Interviewer: The surface to be covered is a stretch of beta strands and adjoining loops on a Wzt C-terminal domain-containing protein from a Candidatus Aminicenantes bacterium.

The target sequence is: MEQISTPMVNAMLVCDSVIDEAITNKKSLMGIFENINVTEFPYVHHSLCVYVKLTQIGGKHYFRLELIDLQNGTINAKIETPEALTIDESKDTLEFVYTLKNLRFKHAGDYEFRILVDQNLVYKKSFGVQKQPRGK

The starting minibinder, 67 residues long, is: DREIRLKISDNITVTIKSDEDNGIYYVIIYNAPNPTPYIVQLESEEEFERAIEILKRLKKIIEEKKQ

Structure prediction before any mutation:
Amino acid sequence: MEQISTPMVNAMLVCDSVIDEAITNKKSLMGIFENINVTEFPYVHHSLCVYVKLTQIGGKHYFRLELIDLQNGTINAKIETPEALTIDESKDTLEFVYTLKNLRFKHAGDYEFRILVDQNLVYKKSFGVQKQPRGK
Amino acid sequence: DREIRLKISDNITVTIKSDEDNGIYYVIIYNAPNPTPYIVQLESEEEFERAIEILKRLKKIIEEKKQ
């Protein structure tokens, strides 16, 4: 008989980078943001990270991160683990970091990262992409 | 959807993958033991097809050297 647990997201943050400290194995999240200011479209964002901290996640699970354009419901990015990951049943938490390069944005608006575990939506984190006149 | 995967070293795996329905093309890099992938969205289908072809050639070369 399999015991079914419900994964819980303790944190989901969008930031510029995540640094792993080799000695302590602690993570530092650098440049957490809720908005990107852009002067013209289409826009290519060089780099961002999505940090996700999960609990109740022991066992074998498949993970997917989606980026949704909330204006039209289309998928801007979809990243799936190629295989299910086996997480030690004794561990309380899993920290998951996605590093995304060259994300393309066709227009300003609200966007949303979604984390799915075994095809079930577990958490969403929105952010804005805002058009800003070019300053001088 | 199209995909090619190549283990280029003991720790590094490169995957070239498409999401045809959404017109999105990726390079995904795993560097074990780090579970976090490095993902680059490609600029076009043309860039994707070039990447696929390059990886096919590398895969063939690597398999031939093992013999």
């Amino acid at each position: 008989m399999e015991q079914i647990s419900t994964p819980m997201v303790n944190a989901m943050l969008v930031c510029d980078s995540v640094i792993d400290e080799a000695i302590t194995n602690k993570k530092s999240l650098m440049g957490i943001f809720e908005n990107i200011n852009v002067t013209e479209f289409p826009y290519v964002h060089h780099s961002l990270c999505v940090y996700v901290k999960l609990t109740q996640i022991g066992g074998k699970h498949y993970f997917r991160l989606e980026l949704i354009d909330l204006q039209n419901g289309t998928i801007n990015a979809k990243i799936e683990t190629p295989e299910a990951l086996t997480i030690d049943e004794s561990k309380d938490t899993l920290e998951f970091v996605y590093t995304l390069k060259n994300l393309r944005f066709k227009h300003a608006g609200d966007y949303e990262f979604r984390i799915l575990v075994d095809q079930n939506l577990v958490y969403k984190k929105s952010f804005g992409v805002q058009k800003q006149p070019r300053g001088k | 959807d199209r995909e090619i995967r190549l283990k280029i070293s003991d720790n590094i795996t490169v995957t070239i993958k498409s999401d045809e329905d959404n017109g999105i093309y990726y390079v995904i890099i795993y560097n074990a033991p780090n579970p976090t992938p490095y993902i680059v969205q490609l600029e076009s289908e043309e860039e994707f097809e070039r990447a696929i072809e390059i990886l096919k050639r590398l895969k063939k070369i690597i398999e031939e050297k093992k013999q």

How is an edit judged?

Designer: Each step is compared with the incumbent, the best design so far. Structures and effects on binding alike are computed from a model's assessment of the interface, not measured. The starting design has no reliable position on the target, so its contacts are unknown.

Interviewer: What does R5E do, in the binder's first strand?

Designer: Arg5 has no known partner, and the edit ranks about the same. Reversing the charge leaves the binder's position just as uncertain.

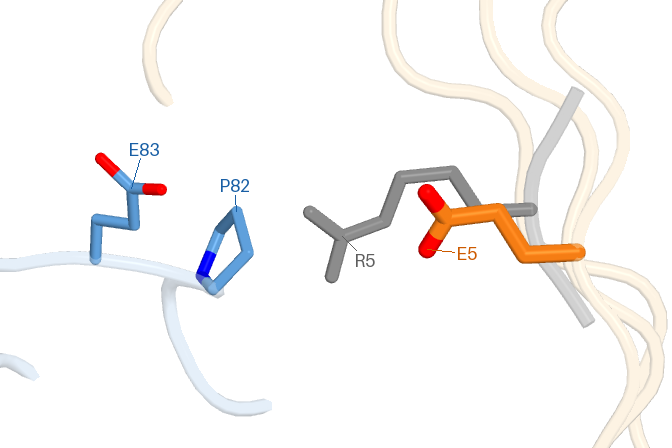
R5E with target Pro82 and Glu83, showing the old side chain in gray, the new one in orange and target residues in blue. In every panel, a dashed line is a polar contact in that particular model; the text follows the consensus of the predictions, so the two can differ.

Interviewer: And N22T in a loop, with Y26D and Y30W in the third strand?

Designer: None of the old residues has an assignable contact. The combination ranks worse and remains unplaced, so no single edit can be blamed.

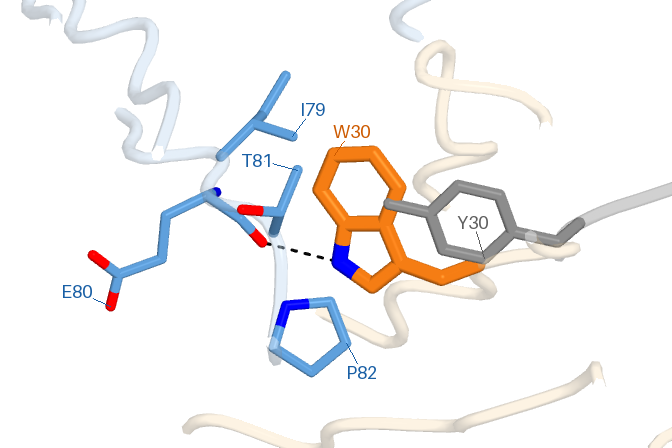
Y30W with target Ile79, Glu80, Thr81 and Pro82.

Interviewer: What about N22F with Q41Y, in the fourth strand?

Designer: Two amides with unknown partners become aromatic, and the design ranks worse. The added rings bring no dependable docking.

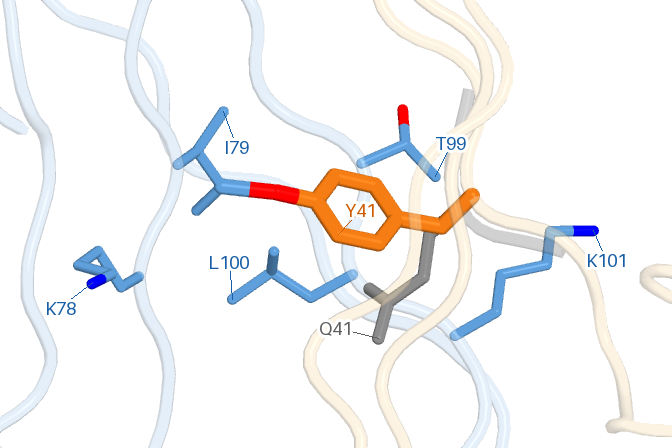
Q41Y with target Lys78, Ile79 and Thr99 to Lys101, the old binder overlaid on the new pose.

Interviewer: Suppose the fourth strand takes Y38W, V40W and Q41D.

Designer: Two bulky rings and an acid replace residues whose contacts are unresolved. This ranks worse, with no trustworthy interface to explain why.

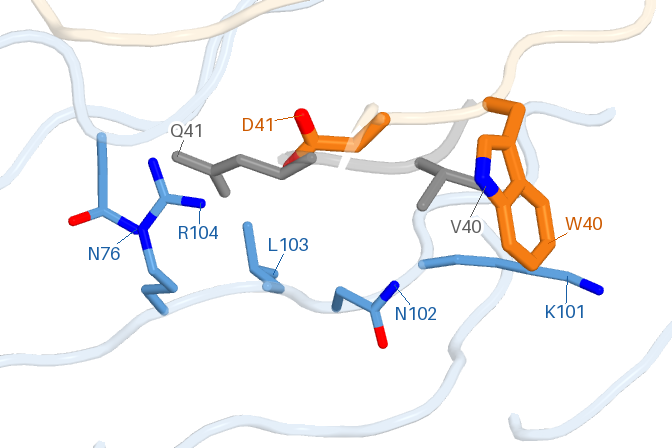
Q41D and V40W with target Asn76 and Lys101 to Arg104.

Interviewer: How do T36L and I39K fare on that strand?

Designer: What Thr36 and Ile39 touch is unclear, and the pair ranks worse. The binder is still unplaced. A charge in place of hydrophobic Ile39 may be costly, but this step does not isolate it.

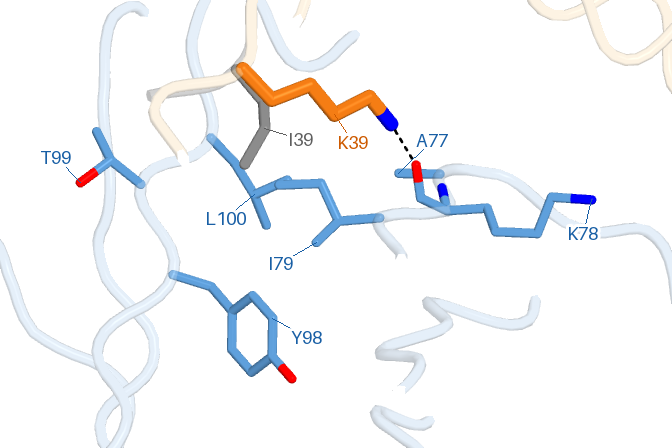
I39K with target Ala77 to Ile79 and Tyr98 to Leu100.

Interviewer: And Y38W alone?

Designer: Tyr38 has no established contact, and enlarging its ring leaves the ranking essentially unchanged and the docking unsettled. That suggests the earlier loss involving Y38W came from V40W, Q41D or the combination.

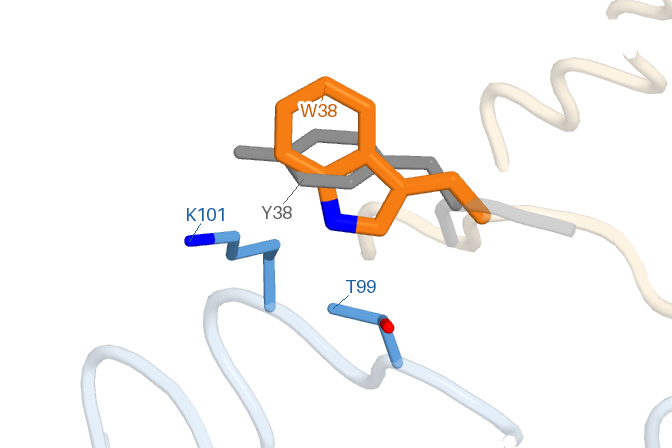
Y38W with target Thr99 and Lys101.

Interviewer: What about Q41K by itself?

Designer: Neutral Gln41, its partners unknown, becomes positive, and the design ranks worse. No reliable contacts emerge, but here the loss belongs to a single edit.

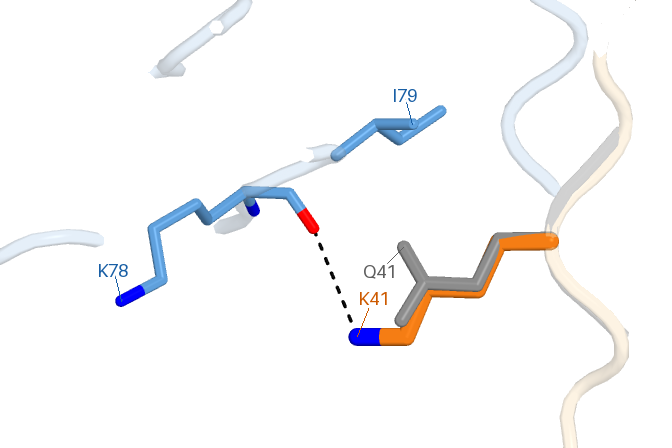
Q41K with target Lys78 and Ile79, the old binder overlaid on the new pose.

Interviewer: The next step combines R5Y, Y26K and Q41Y.

Designer: These alter three strands at sites without defined contacts. The result ranks worse and has no settled position. Losing Gln41 may contribute, since every step replacing it so far falls behind.

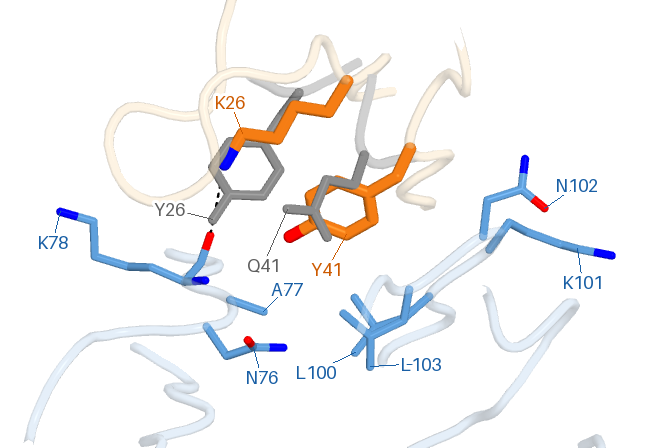
Q41Y and Y26K with target Asn76 to Lys78 and Leu100 to Leu103.

Interviewer: What happens with N22V and Y38E?

Designer: Neither Asn22 nor Tyr38 has a known partner, and the pair ranks about level with the incumbent. Contacts can now be read: Val22 rests against target Ile75, a natural hydrophobic match, while Glu38 makes no lasting contact. They bring no clear gain, so neither edit is kept.

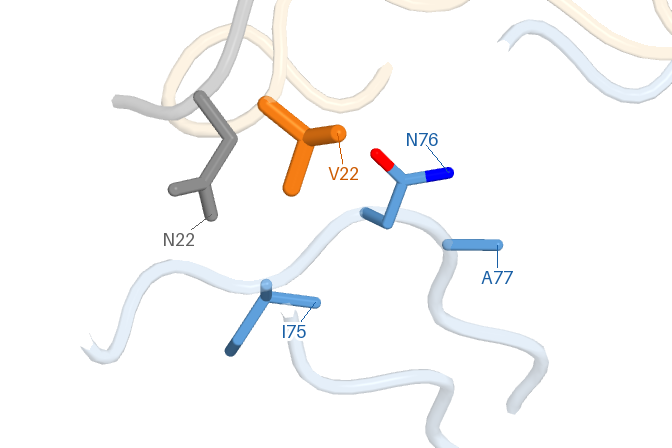
N22V with target Ile75, Asn76 and Ala77.

Interviewer: And D19Q, in the second strand, with Q41R?

Designer: Both shift the binder toward positive charge, at sites with undetermined contacts. It ranks worse and docks unreliably, in keeping with the other replacements of Gln41.

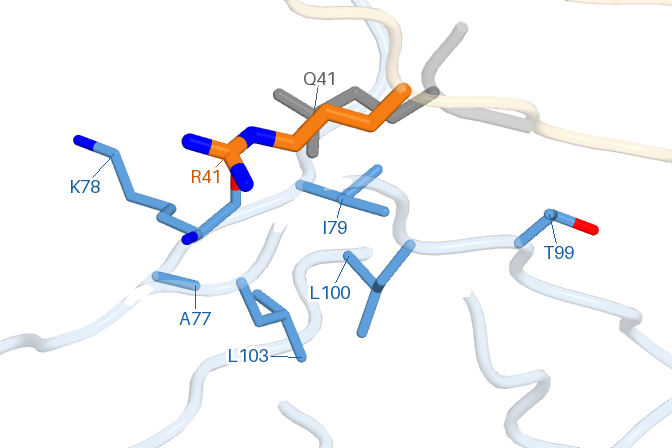
Q41R with target Ala77 to Ile79, Thr99, Leu100 and Leu103, the old binder overlaid on the new pose.

Interviewer: How about D19K with Y38E?

Designer: There are no clear contacts for Asp19 or Tyr38, and the ranking hardly moves. Redistributing charge this way does not settle the binder.

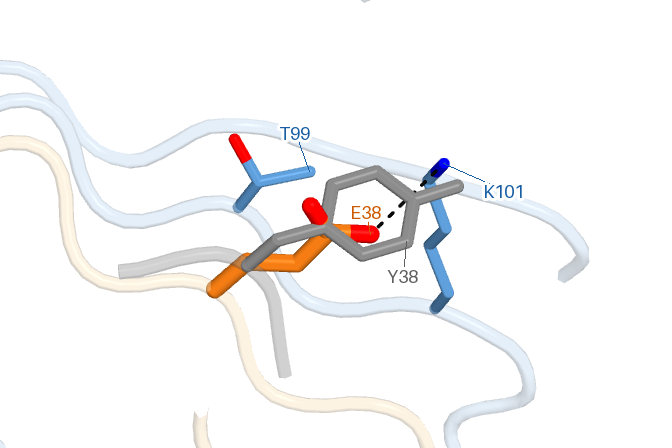
Y38E with target Thr99 and Lys101.

Interviewer: What if the fourth strand takes T36W, I39Y and Q41W?

Designer: Three residues with unresolved partners become large aromatics, and the design ranks worse. Its placement stays doubtful, so the rings cannot be judged individually.

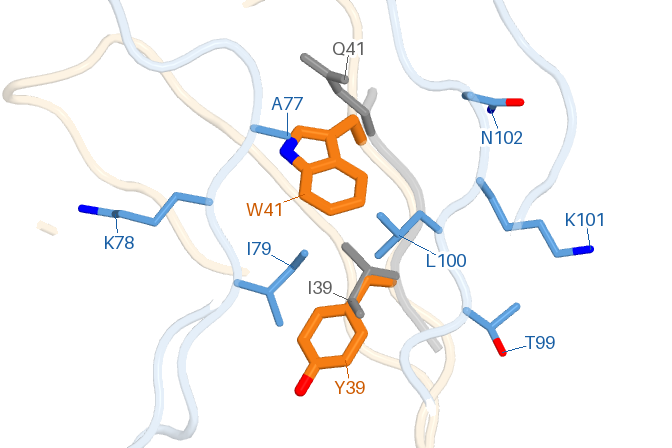
Q41W and I39Y with target Ala77 to Ile79 and Thr99 to Asn102.

Interviewer: And N22G, Y26K and V40Y?

Designer: Again the original contacts are unknown. This mix of loop flexibility, charge and bulk ranks worse, and no firm interface appears to offer a reason.

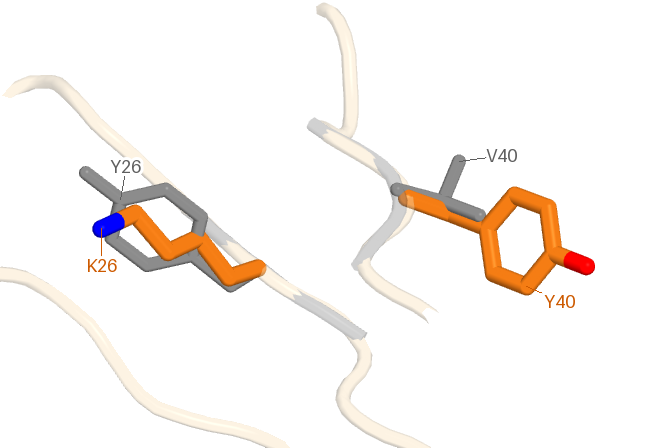
Y26K and V40Y, the old binder overlaid on the new pose, with no target residue near enough to draw.

Interviewer: What comes of R5K, I24W and T36V?

Designer: None has a defined contact beforehand, and the largest change in size is at Ile24 in the third strand. The set ranks worse. With the binder still unplaced, the cause is open.

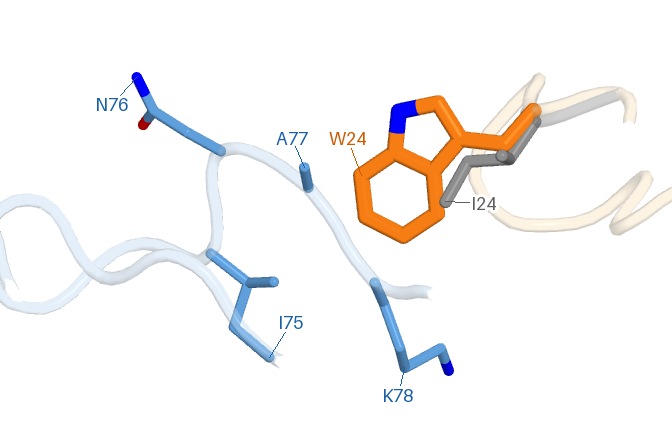
I24W with target Ile75 to Lys78, the old binder overlaid on the new pose.

Interviewer: How about Y30M in the third strand, with N34T in the following loop?

Designer: Tyr30 and Asn34 have no assignable partners. The pair ranks better and becomes the incumbent. The binder now has a defined position, with Met30 lying against target Thr81, Pro82 and Leu85, while Thr34 makes no consistent contact. Flexible, nonpolar methionine may fit this target loop more easily than a rigid ring, though an effect of Thr34 on the binder's own loop cannot be excluded.

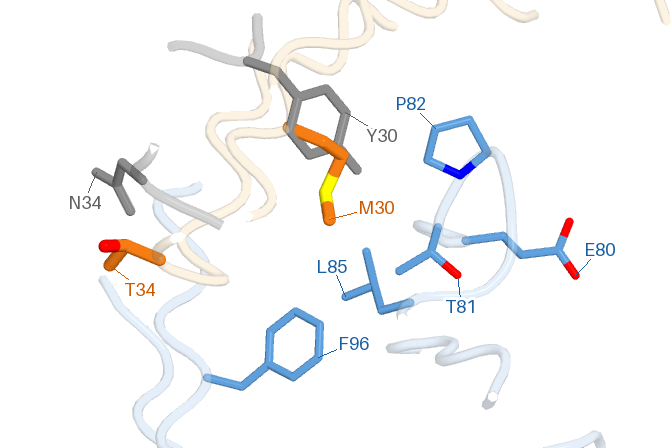
Y30M and N34T with target Glu80 to Pro82, Leu85 and Phe96.

Interviewer: On that background, what does I39F do?

Designer: Binder Ile39 sits against target Ile79 and Leu100, and its backbone hydrogen-bonds to those of Thr99 and Lys101. Phenylalanine ranks better and is carried forward. It keeps those contacts and also reaches target Ala77 and Lys78, although binder Tyr26 loses a hydrogen bond to the Lys78 backbone. The larger nonpolar ring probably covers this patch more fully. Lysine and tyrosine, both more polar, appear here only alongside other edits, so they make uncertain comparisons.

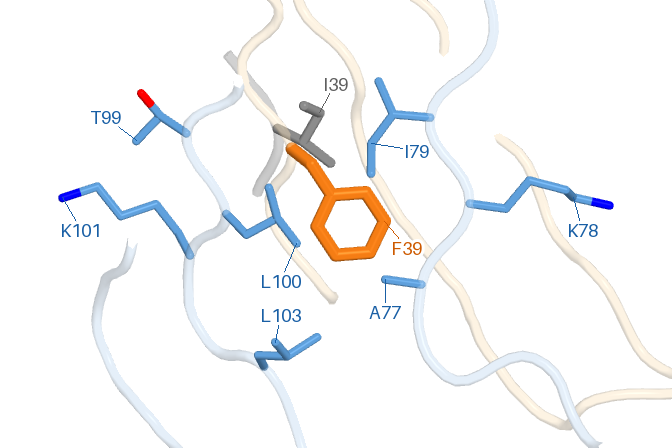
I39F with target Ala77 to Ile79, Thr99 to Lys101 and Leu103.

Interviewer: And Y26R, in the third strand?

Designer: Tyr26 only grazes target Lys78. The edit ranks far worse, and the binder loses its defined position. Arginine might be repelled by Lys78, but combinations carrying either lysine or aspartate here also fall behind. One reading that fits them all is that the tyrosine supports the binder's own structure in a way charged residues cannot. Its light target contact does not explain so large a loss.

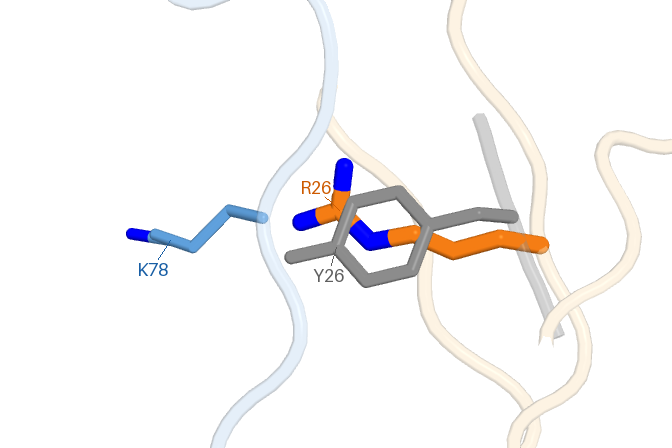
Y26R with target Lys78.

Interviewer: What about T36R, P37G and Y38D, in a row along the fourth strand?

Designer: Thr36 brushes target Val97, and Tyr38 leans on Thr99. Pro37 lies against target Ile79, Phe96 and Tyr98, with a backbone hydrogen bond to Thr99. Together the edits rank better, and all three join the incumbent.

Arg36 now packs against Val97, and Asp38 scarcely reaches Thr99. Gly37 gives up proline's packing but forms backbone hydrogen bonds with both Val97 and Thr99. Elsewhere, binder Lys7 gains a salt bridge to target Glu83, Met30 reaches target Phe96, and Pro35 reaches target Leu85. Glycine has the backbone NH that proline lacks, so fuller strand pairing is a plausible reason, though no variant isolates it.

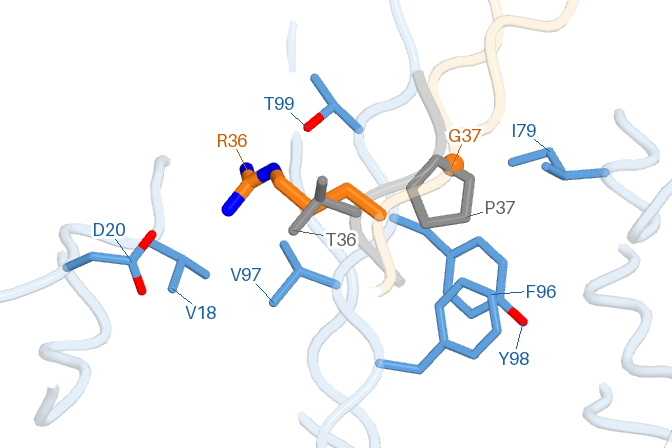
P37G and T36R with target Val18, Asp20, Ile79 and Phe96 to Thr99.

Interviewer: And P35I, on the same strand?

Designer: Pro35 nestles against target Leu85, Leu94 and Phe96, with a backbone hydrogen bond to Val97. Isoleucine ranks worse. It keeps that bond and the Leu94 and Phe96 contacts, but trades Leu85 for Glu95. Binder Met30 also loses Phe96, while Asn22 picks up target Thr74. The compact proline ring seems to suit this hydrophobic cluster better.

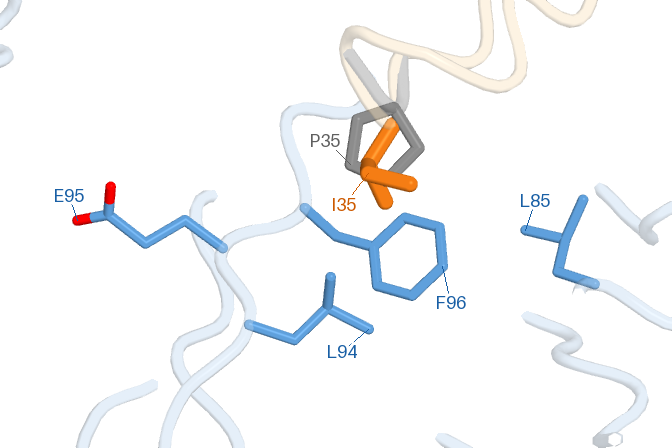
P35I with target Leu85, Leu94, Glu95 and Phe96.

Interviewer: Which design is best overall?

Designer: The one carrying Y30M, N34T, T36R, P37G, Y38D and I39F. It ranks far better than the start, and its interface is predicted with confidence.

Its sequence is: DREIRLKISDNITVTIKSDEDNGIYYVIIMNAPTPRGDFVQLESEEEFERAIEILKRLKKIIEEKKQ

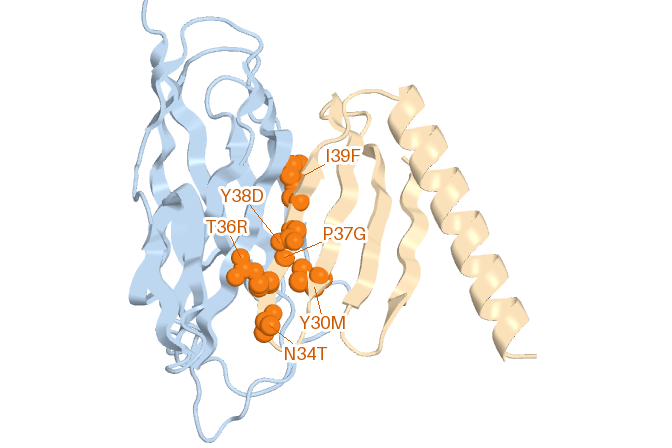
The whole final complex, with the target pale blue, the binder pale orange and side chains that differ from the start as orange spheres.

Interviewer: So what does this target want from a binder?

Designer: The predictions favor a strand that pairs with the target's backbone, using binder positions 35, 37, 39 and 41 to hydrogen-bond with target Val97, Thr99 and Lys101. Position 37 appears suited to a residue with a free backbone NH, such as glycine.

Around that strand they favor nonpolar packing: proline at 35 against target Leu85, Leu94 and Phe96, phenylalanine at 39 over Ala77, Ile79 and Leu100, and probably a flexible methionine at 30 against Thr81, Pro82 and Phe96. Binder Ile28 adds cover on target Ile79.

Polar residues complete the modelled interface. Binder Lys7 and Lys17 form salt bridges with target Glu83 and Glu80 respectively, although Lys17 also sits near the like charge of Lys78. Binder Asn22 and Gln41 hydrogen-bond to the target backbone at Ile75 and Arg104.

The predictions argue against replacing Tyr26 with a charged residue, above all arginine, and against exchanging Pro35 for isoleucine. They also favor keeping Gln41, since every design without it ranks worse, though only lysine is tested there alone.